Mutations in an antibody Fv modelled against a DUF2630 family protein

A single tryptophan, the only one in the target, marks a helical site otherwise rich in arginines and acidic residues. The target was a DUF2630 family protein from Acidimicrobiia, possibly one domain of it. Every structure and binding outcome described here was predicted by modelling, not measured.

Target sequence: MLLRDTIDELDGLIVELVELRDSLTRAEQAESVDNALWDAEAALRRVARRADARAHTVRRAIELQLAEETHRDGPNDLRTA

Starting Fv: VH: EVQLVESGGGLVQPGKSLKLSCEASGFTFSDYDDHWVRQAPGRGLESVAYINYDGSYKKYADAVKGRFTVSRDNAKNLLFLQMNILKSEDTAMYYCAREGDDIDYWGQGTMVTVSS VL: DIQMTQSPSSLPASLGDRVTINCQASQDVGISLNWYQQKPGKAPKLLIYYAYLLEDGVPSRFSGSGSGRDSSFTISSLESEDIGSYYCQQFKSSPWTFGPGTKLEIK

Here is the predicted structure of the unmutated complex.
């Protein structure tokens, strides 16, 4: 679930970045750069936010897994033996 | 808790002006782009205006260009929509909305009614 | 501006039905497309982003598919809390635009 969701979101980010590059290339060729640069900043900031939000989601899942592993592997295995 | 609270709606006559406000709290307002979106009674959602995080870039729907101006005051956590030369087709609920990775938080809306 | 259309505009359905709403863009939007739910008197709520990814906390009976100009939204088994209006929205280019909406009603 988490890994597949993360892969799928990465695929979406890659598509968005490729589309942005293509849009900038077209704007450069047509010499219509003013709004294209403003739109590019907004798009890059949006992509950065999505990546950051995913990183936090992954970090929270890692922390939860570590807490569960510490509890499951608790002292009953070693100290009572 | 992220909150957006619109105010300033009301009943106005055609040709008059109205200024809407949106107060943001629970997040760093100056890090986010913002939108005004409206919904006429019984109709769908329509984007009205966009403003980037520091106010240096703005975009408007064709229906409101030249009549509406979006602005923001980052020191006070306020977003504004100045609506001039109001028309009956501007009658709608107006929402302010934050752009995170998507439009992720919306206010409750403020109703604007333009009627003679 | 990219124009968005939806069909149907009104959709009467029974509890437990599979419901499908279609969305079409005037230009290729790739997967830069969202689906929103709006209940009466409430602000819209994001359900699906990148055409097919579920927002956190959204039930798995909701799904999205498609890319380019044609996308669809499906509820696999309608529940009473799903009544409301549904909107597609493109974020490929500014200004972001919404479909005209589909009103989902109990018949």
């Amino acid at each position: 679930m988490l890994l597949r969701d993360t892969i799928d979101e990465l695929d979406g980010l890659i598509v968005e970045l490729v589309e942005l590059r293509d849009s900038l290339t077209r704007a450069e060729q047509a010499e219509s750069v003013d709004n294209a640069l403003w739109d590019a900043e907004a798009a890059l900031r949006r992509v950065a936010r999505r990546a950051d939000a995913r990183a936090h989601t992954v970090r929270r899942a890692i922390e939860l897994q570590l807490a569960e592993e510490t509890h499951r592997d608790g002292p009953n295995d070693l100290r009572t033996a | 808790e992220v909150q957006l609270v619109e105010s300033g709606g009301g009943l106005v006559q055609p040709g008059k002006s109205l200024k809407l406000s949106c107060e943001a709290s629970g997040f760093t307002f100056s890090d986010y782009d913002d939108h005004w979106v409206r919904q006429a009674p019984g109709r769908g959602l329509e984007s009205v205006a966009y403003i980037n995080y520091d106010g240096s870039y703005k975009k408007y729907a064709d229906a409101v260009k030249g009549r509406f101006t979006v602005s923001r005051d980052n020191a006070k956590n306020l977003l504004f929509l100045q609506m001039n030369i109001l028309k009956s087709e501007d009658t709608a609920m107006y929402y302010c909305a934050r752009e995170g990775d998507d439009i992720d938080y919306w206010g409750q809306g403020t109703m604007v009614t333009v009627s003679s | 501006d990219i124009q968005m259309t939806q069909s149907p505009s009104s959709l009467p359905a029974s509890l437990g039905d599979r419901v499908t709403i279609n969305c079409q863009a005037s230009q290729d939007v790739g997967i830069s497309l969202n689906w929103y739910q709006q209940k009466p008197g409430k602000a819209p709520k994001l359900l699906i982003y990148y055409a097919y990814l579920l927002e956190d906390g959204v039930p798995s009976r909701f799904s999205g598919s498609g890319s380019g100009r044609d996308s669809s939204f499906t509820i696999s088994s309608l529940e009473s809390e799903d009544i409301g209006s549904y909107y597609c929205q493109q974020f490929k280019s500014s200004p972001w635009t919404f479909g005209p909406g589909t009103k989902l009603e109990i018949k």

Numbering is sequential along each chain. Fv residues are labelled heavy or light, and all others belong to the target. Each step was compared with the parent sequence, the best design up to that point.

Step 1. Heavy D34→M in CDR-H1, with heavy G100→A and D102→G in CDR-H3, scored far below the parent sequence. Heavy D102 had formed a salt bridge with R50, heavy G100 had grazed R46 and R49, and heavy D34 had made no stable contact. The variant could not be placed reliably on the target, and no single mutation could be blamed.

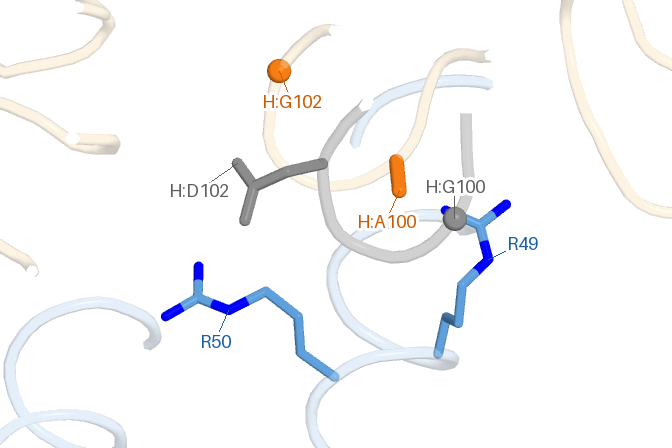
Heavy G100→A and D102→G near R49 and R50, with old side chains gray, new ones orange and target residues blue. Each close-up shows one of several predicted models, with close polar atoms joined by dashes; the text counts only contacts that most of the models share.

Step 2. Light F91→L in CDR-L3 left predicted binding essentially unchanged, and the parent was kept. The phenylalanine had only brushed E16, R46 and R50, and leucine brushed R46 alone. With so little contact, a smaller hydrophobic side chain apparently sufficed.

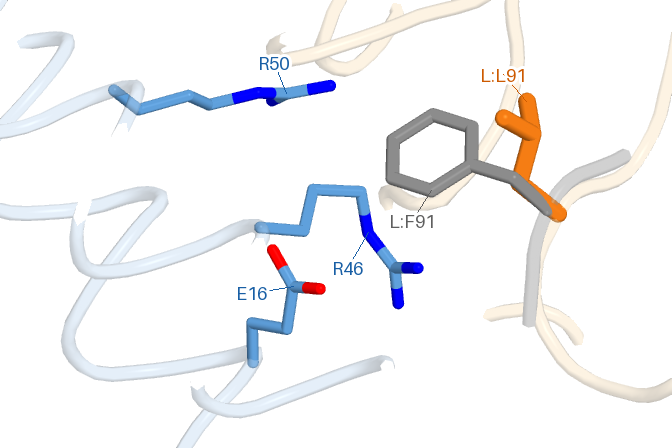
Light F91→L near E16, R46 and R50.

Step 3. Heavy Y57→R, heavy G100→L and light W96→H together scored level with the parent and were not retained. In CDR-H2, the arginine still lay against W38 and added a hydrogen bond to N35. The leucine packed against R49, and the histidine came within reach of R46. These gains may have been offset by the loss of heavy S56 packing on W38 and of the salt bridge from light K92 to E19.

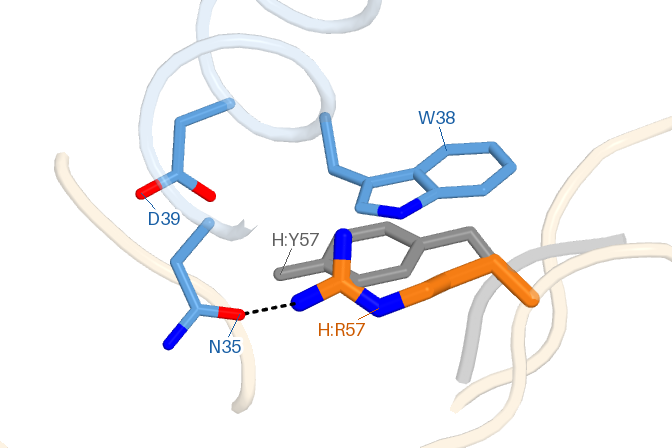
Heavy Y57→R near N35, W38 and D39.

Step 4. Heavy D102→A made no appreciable difference to predicted binding and was set aside. Alanine gave up the salt bridge to R50, leaving only slight contact. That ion pair therefore seemed dispensable, perhaps because pairing charges repays little more than the cost of removing their water.

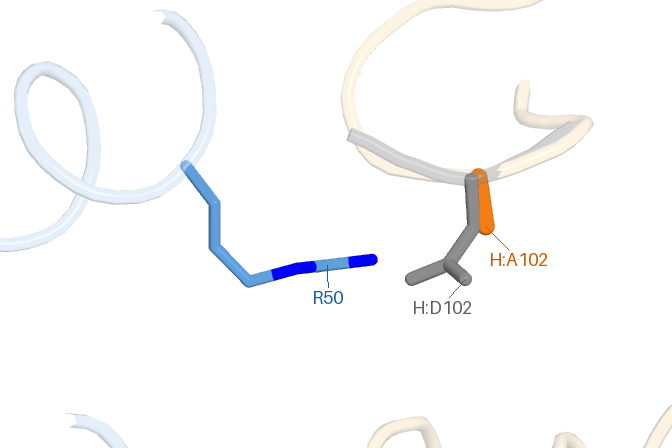
Heavy D102→A near R50.

Step 5. Heavy E99→D, light L53→Y and light F91→M were predicted to impair binding, and the model gave no dependable arrangement of the complex. Heavy E99 had paired with R46, while light L53 in CDR-L2 had rested against D8 and E9. The shorter aspartate may have fallen short of the arginine, or the tyrosine may have crowded the helix, but neither was tested alone.

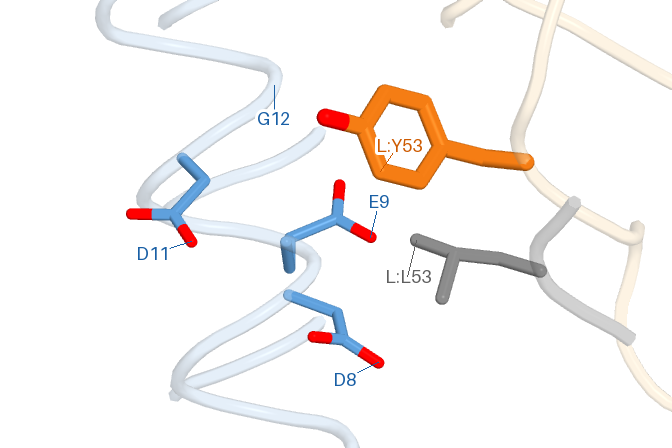
Light L53→Y near D8, E9, D11 and G12.

Step 6. Heavy Y32→Q in CDR-H1 scored far above the parent and became the new parent sequence. The tyrosine had packed against R49, whereas glutamine scarcely met it. Heavy E99 now formed a salt bridge with R49, suggesting that removing the ring freed the arginine to reach this acid. Heavy Y53 switched its hydrogen bond from E41 to R45, and heavy D33 lost its salt bridge to R45.

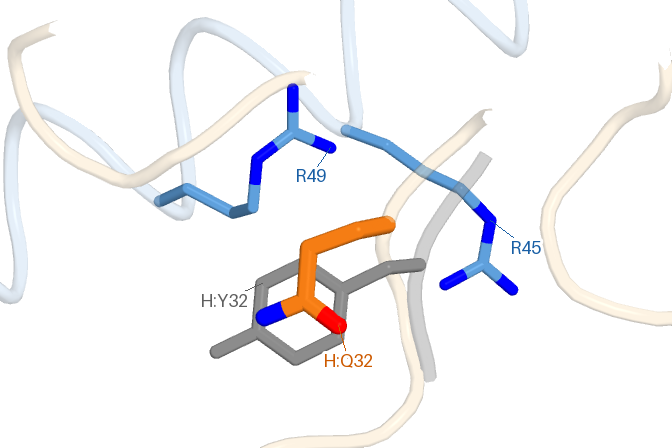
Heavy Y32→Q near R45 and R49.

Step 7. Light F91→S scored below the new parent. By now the phenylalanine packed against R46 and hydrogen-bonded to it through the backbone, and serine kept neither interaction. Hydrogen bonds from light K92 to E19 and from light S93 and S94 to D39 also disappeared. A large hydrophobic side chain here probably helped seat CDR-L3.

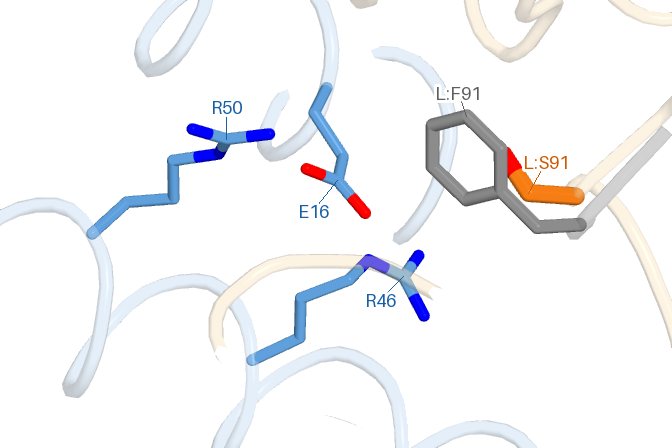
Light F91→S near E16, R46 and R50.

Step 8. The combination of heavy G100→Y, heavy D101→N and light S93→I was predicted to weaken binding. Tyrosine lost the glycine's backbone hydrogen bond to R49, and asparagine loosened the packing against A53. Isoleucine, lacking a hydroxyl, could not keep the serine's hydrogen bond to D39. Any of these losses could have contributed.

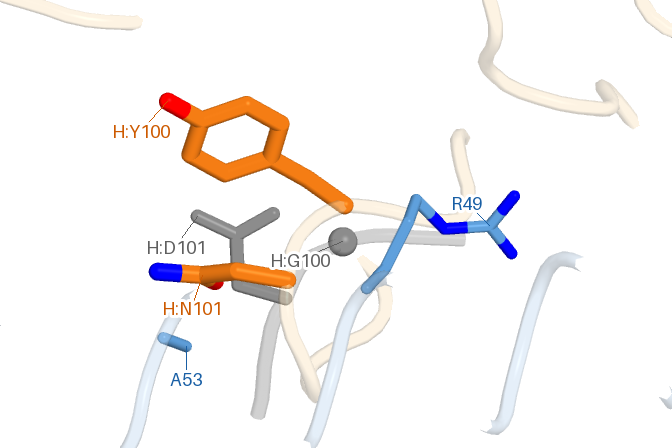
Heavy G100→Y and D101→N near R49 and A53.

Step 9. Heavy D33→M, heavy Y57→F and light Y52→L scored on a par with the parent and were not carried forward. Methionine packed against A42 and R45, where aspartate had only skimmed A42. Phenylalanine stayed on W38 but lost the tyrosine's hydrogen bond to N35, and leucine gave up faint contacts with D11 and G12. Gains and losses may have cancelled.

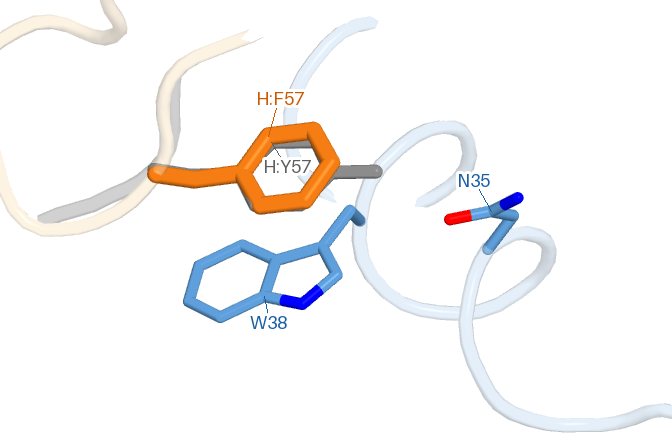
Heavy Y57→F near N35 and W38.

Step 10. Heavy D33→Y, heavy I103→F and light S94→A were predicted to improve binding, and all three entered the parent sequence. The tyrosine covered A42 and R45, a surface whose methyl group and arginine stem suit an aromatic ring. Heavy position 103 stayed clear of the target, and light A94 kept the backbone hydrogen bond to D39. Light Y50 lost a hydrogen bond to R50. The new packing was a plausible source of the gain, although it was not isolated.

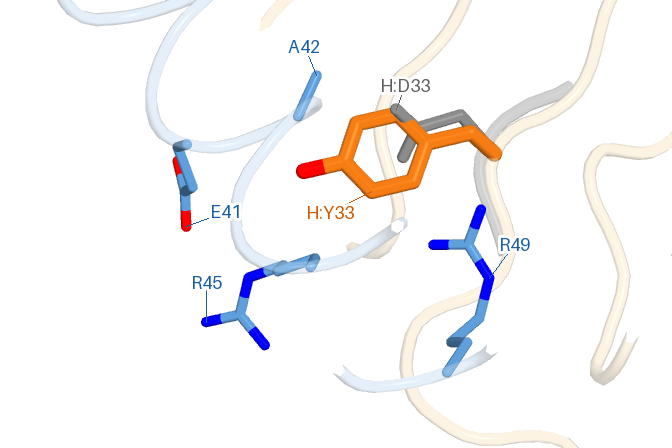
Heavy D33→Y near E41, A42, R45 and R49.

Step 11. Heavy K59→R, light L53→V and light F91→L scored below this parent. Arginine, like lysine, only grazed N35, and leucine maintained the packing on R46. Valine lay against E9 instead of D8, and nearby light Y50 lost its hydrogen bond to E16, so a shift in CDR-L2 may have been responsible.

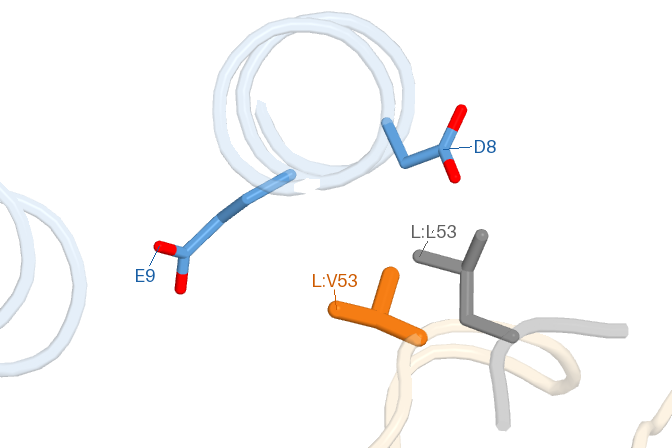
Light L53→V near D8 and E9.

Step 12. Light Y49→S, a framework mutation, lowered predicted binding. The tyrosine had made only marginal contact with E9 and R50, and serine retained just that with R50. Neighbouring light Y50 no longer packed against L13, suggesting that the missing ring had supported it.

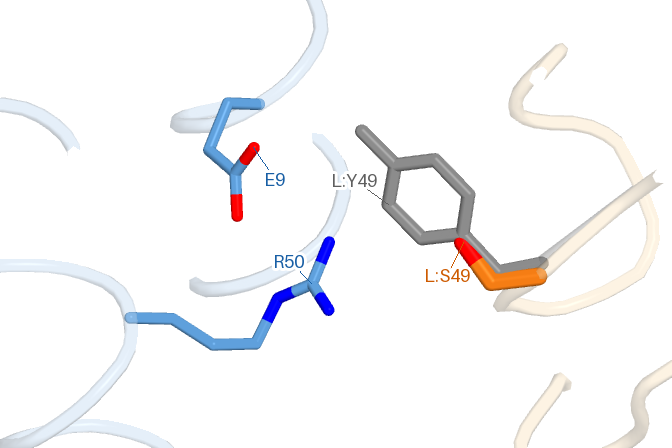
Light Y49→S near E9 and R50.

Step 13. Heavy N52→F in CDR-H2 scored far below the parent. Asparagine had sat at the edge of W38, and with phenylalanine no trustworthy binding mode emerged. There was probably too little room for a ring beside the tryptophan.

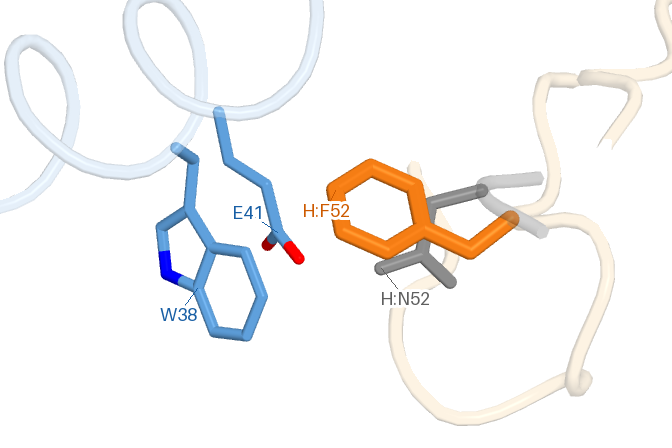
Heavy N52→F near W38 and E41, with the variant laid onto the parent's pose.

Step 14. Light F91→M, S93→R and A94→Q were together predicted to impair binding. Methionine kept the packing on R46 and added a backbone hydrogen bond, while glutamine preserved the backbone bond to D39. Arginine, despite its complementary charge, lost the serine's hydrogen bond to D39, perhaps because it was too long for so close a partner.

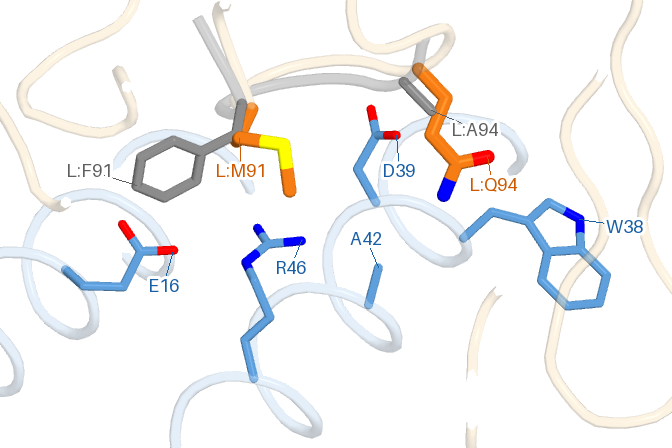
Light F91→M and A94→Q near E16, W38, D39, A42 and R46.

Step 15. Heavy G100→F, heavy D101→N and light A94→S scored below the parent. Serine still hydrogen-bonded to D39, but phenylalanine lost the backbone bond to R49, as tyrosine had in step 8. Both variants also removed the charge of heavy D101 near the arginines, so the two effects could not be separated.

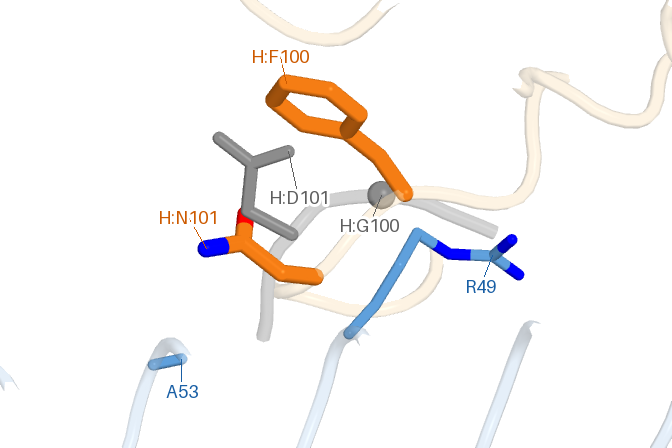
Heavy G100→F and D101→N near R49 and A53.

The best design came from step 10 and scored far above the starting Fv, with a confidently modelled interface. It carried heavy Y32→Q, D33→Y and I103→F, and light S94→A.

Final Fv: VH: EVQLVESGGGLVQPGKSLKLSCEASGFTFSDQYDHWVRQAPGRGLESVAYINYDGSYKKYADAVKGRFTVSRDNAKNLLFLQMNILKSEDTAMYYCAREGDDFDYWGQGTMVTVSS VL: DIQMTQSPSSLPASLGDRVTINCQASQDVGISLNWYQQKPGKAPKLLIYYAYLLEDGVPSRFSGSGSGRDSSFTISSLESEDIGSYYCQQFKSAPWTFGPGTKLEIK

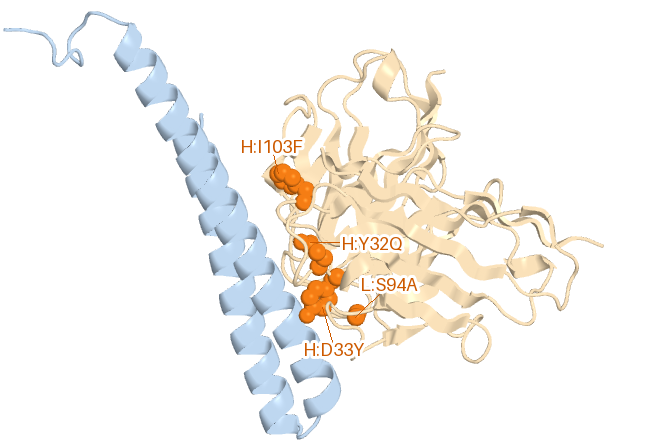
The final complex, with the target pale blue, the Fv pale orange and mutated side chains as orange spheres.

Overall, the predictions favored a long acid at heavy 99 pairing with R46 and R49, and glutamine rather than tyrosine at heavy 32. The best design also used glycine at heavy 100 to approach R49, and tyrosines at heavy 33, 53 and 57 to cover A42, R45 and W38. On the light chain, the predictions favored a large hydrophobic residue at 91 against R46, serine at 93 for D39, and tyrosine at 49 beside light Y50, which met G12, L13 and E16. The salt bridge from heavy D102 to R50 appeared optional. The clearest choices to avoid were phenylalanine at heavy 52 and serine at light 49 or 91. Rings at heavy 100 paired with a neutral heavy 101, and bulky residues at light 93, were disfavored with less certainty, having been tested only in combination.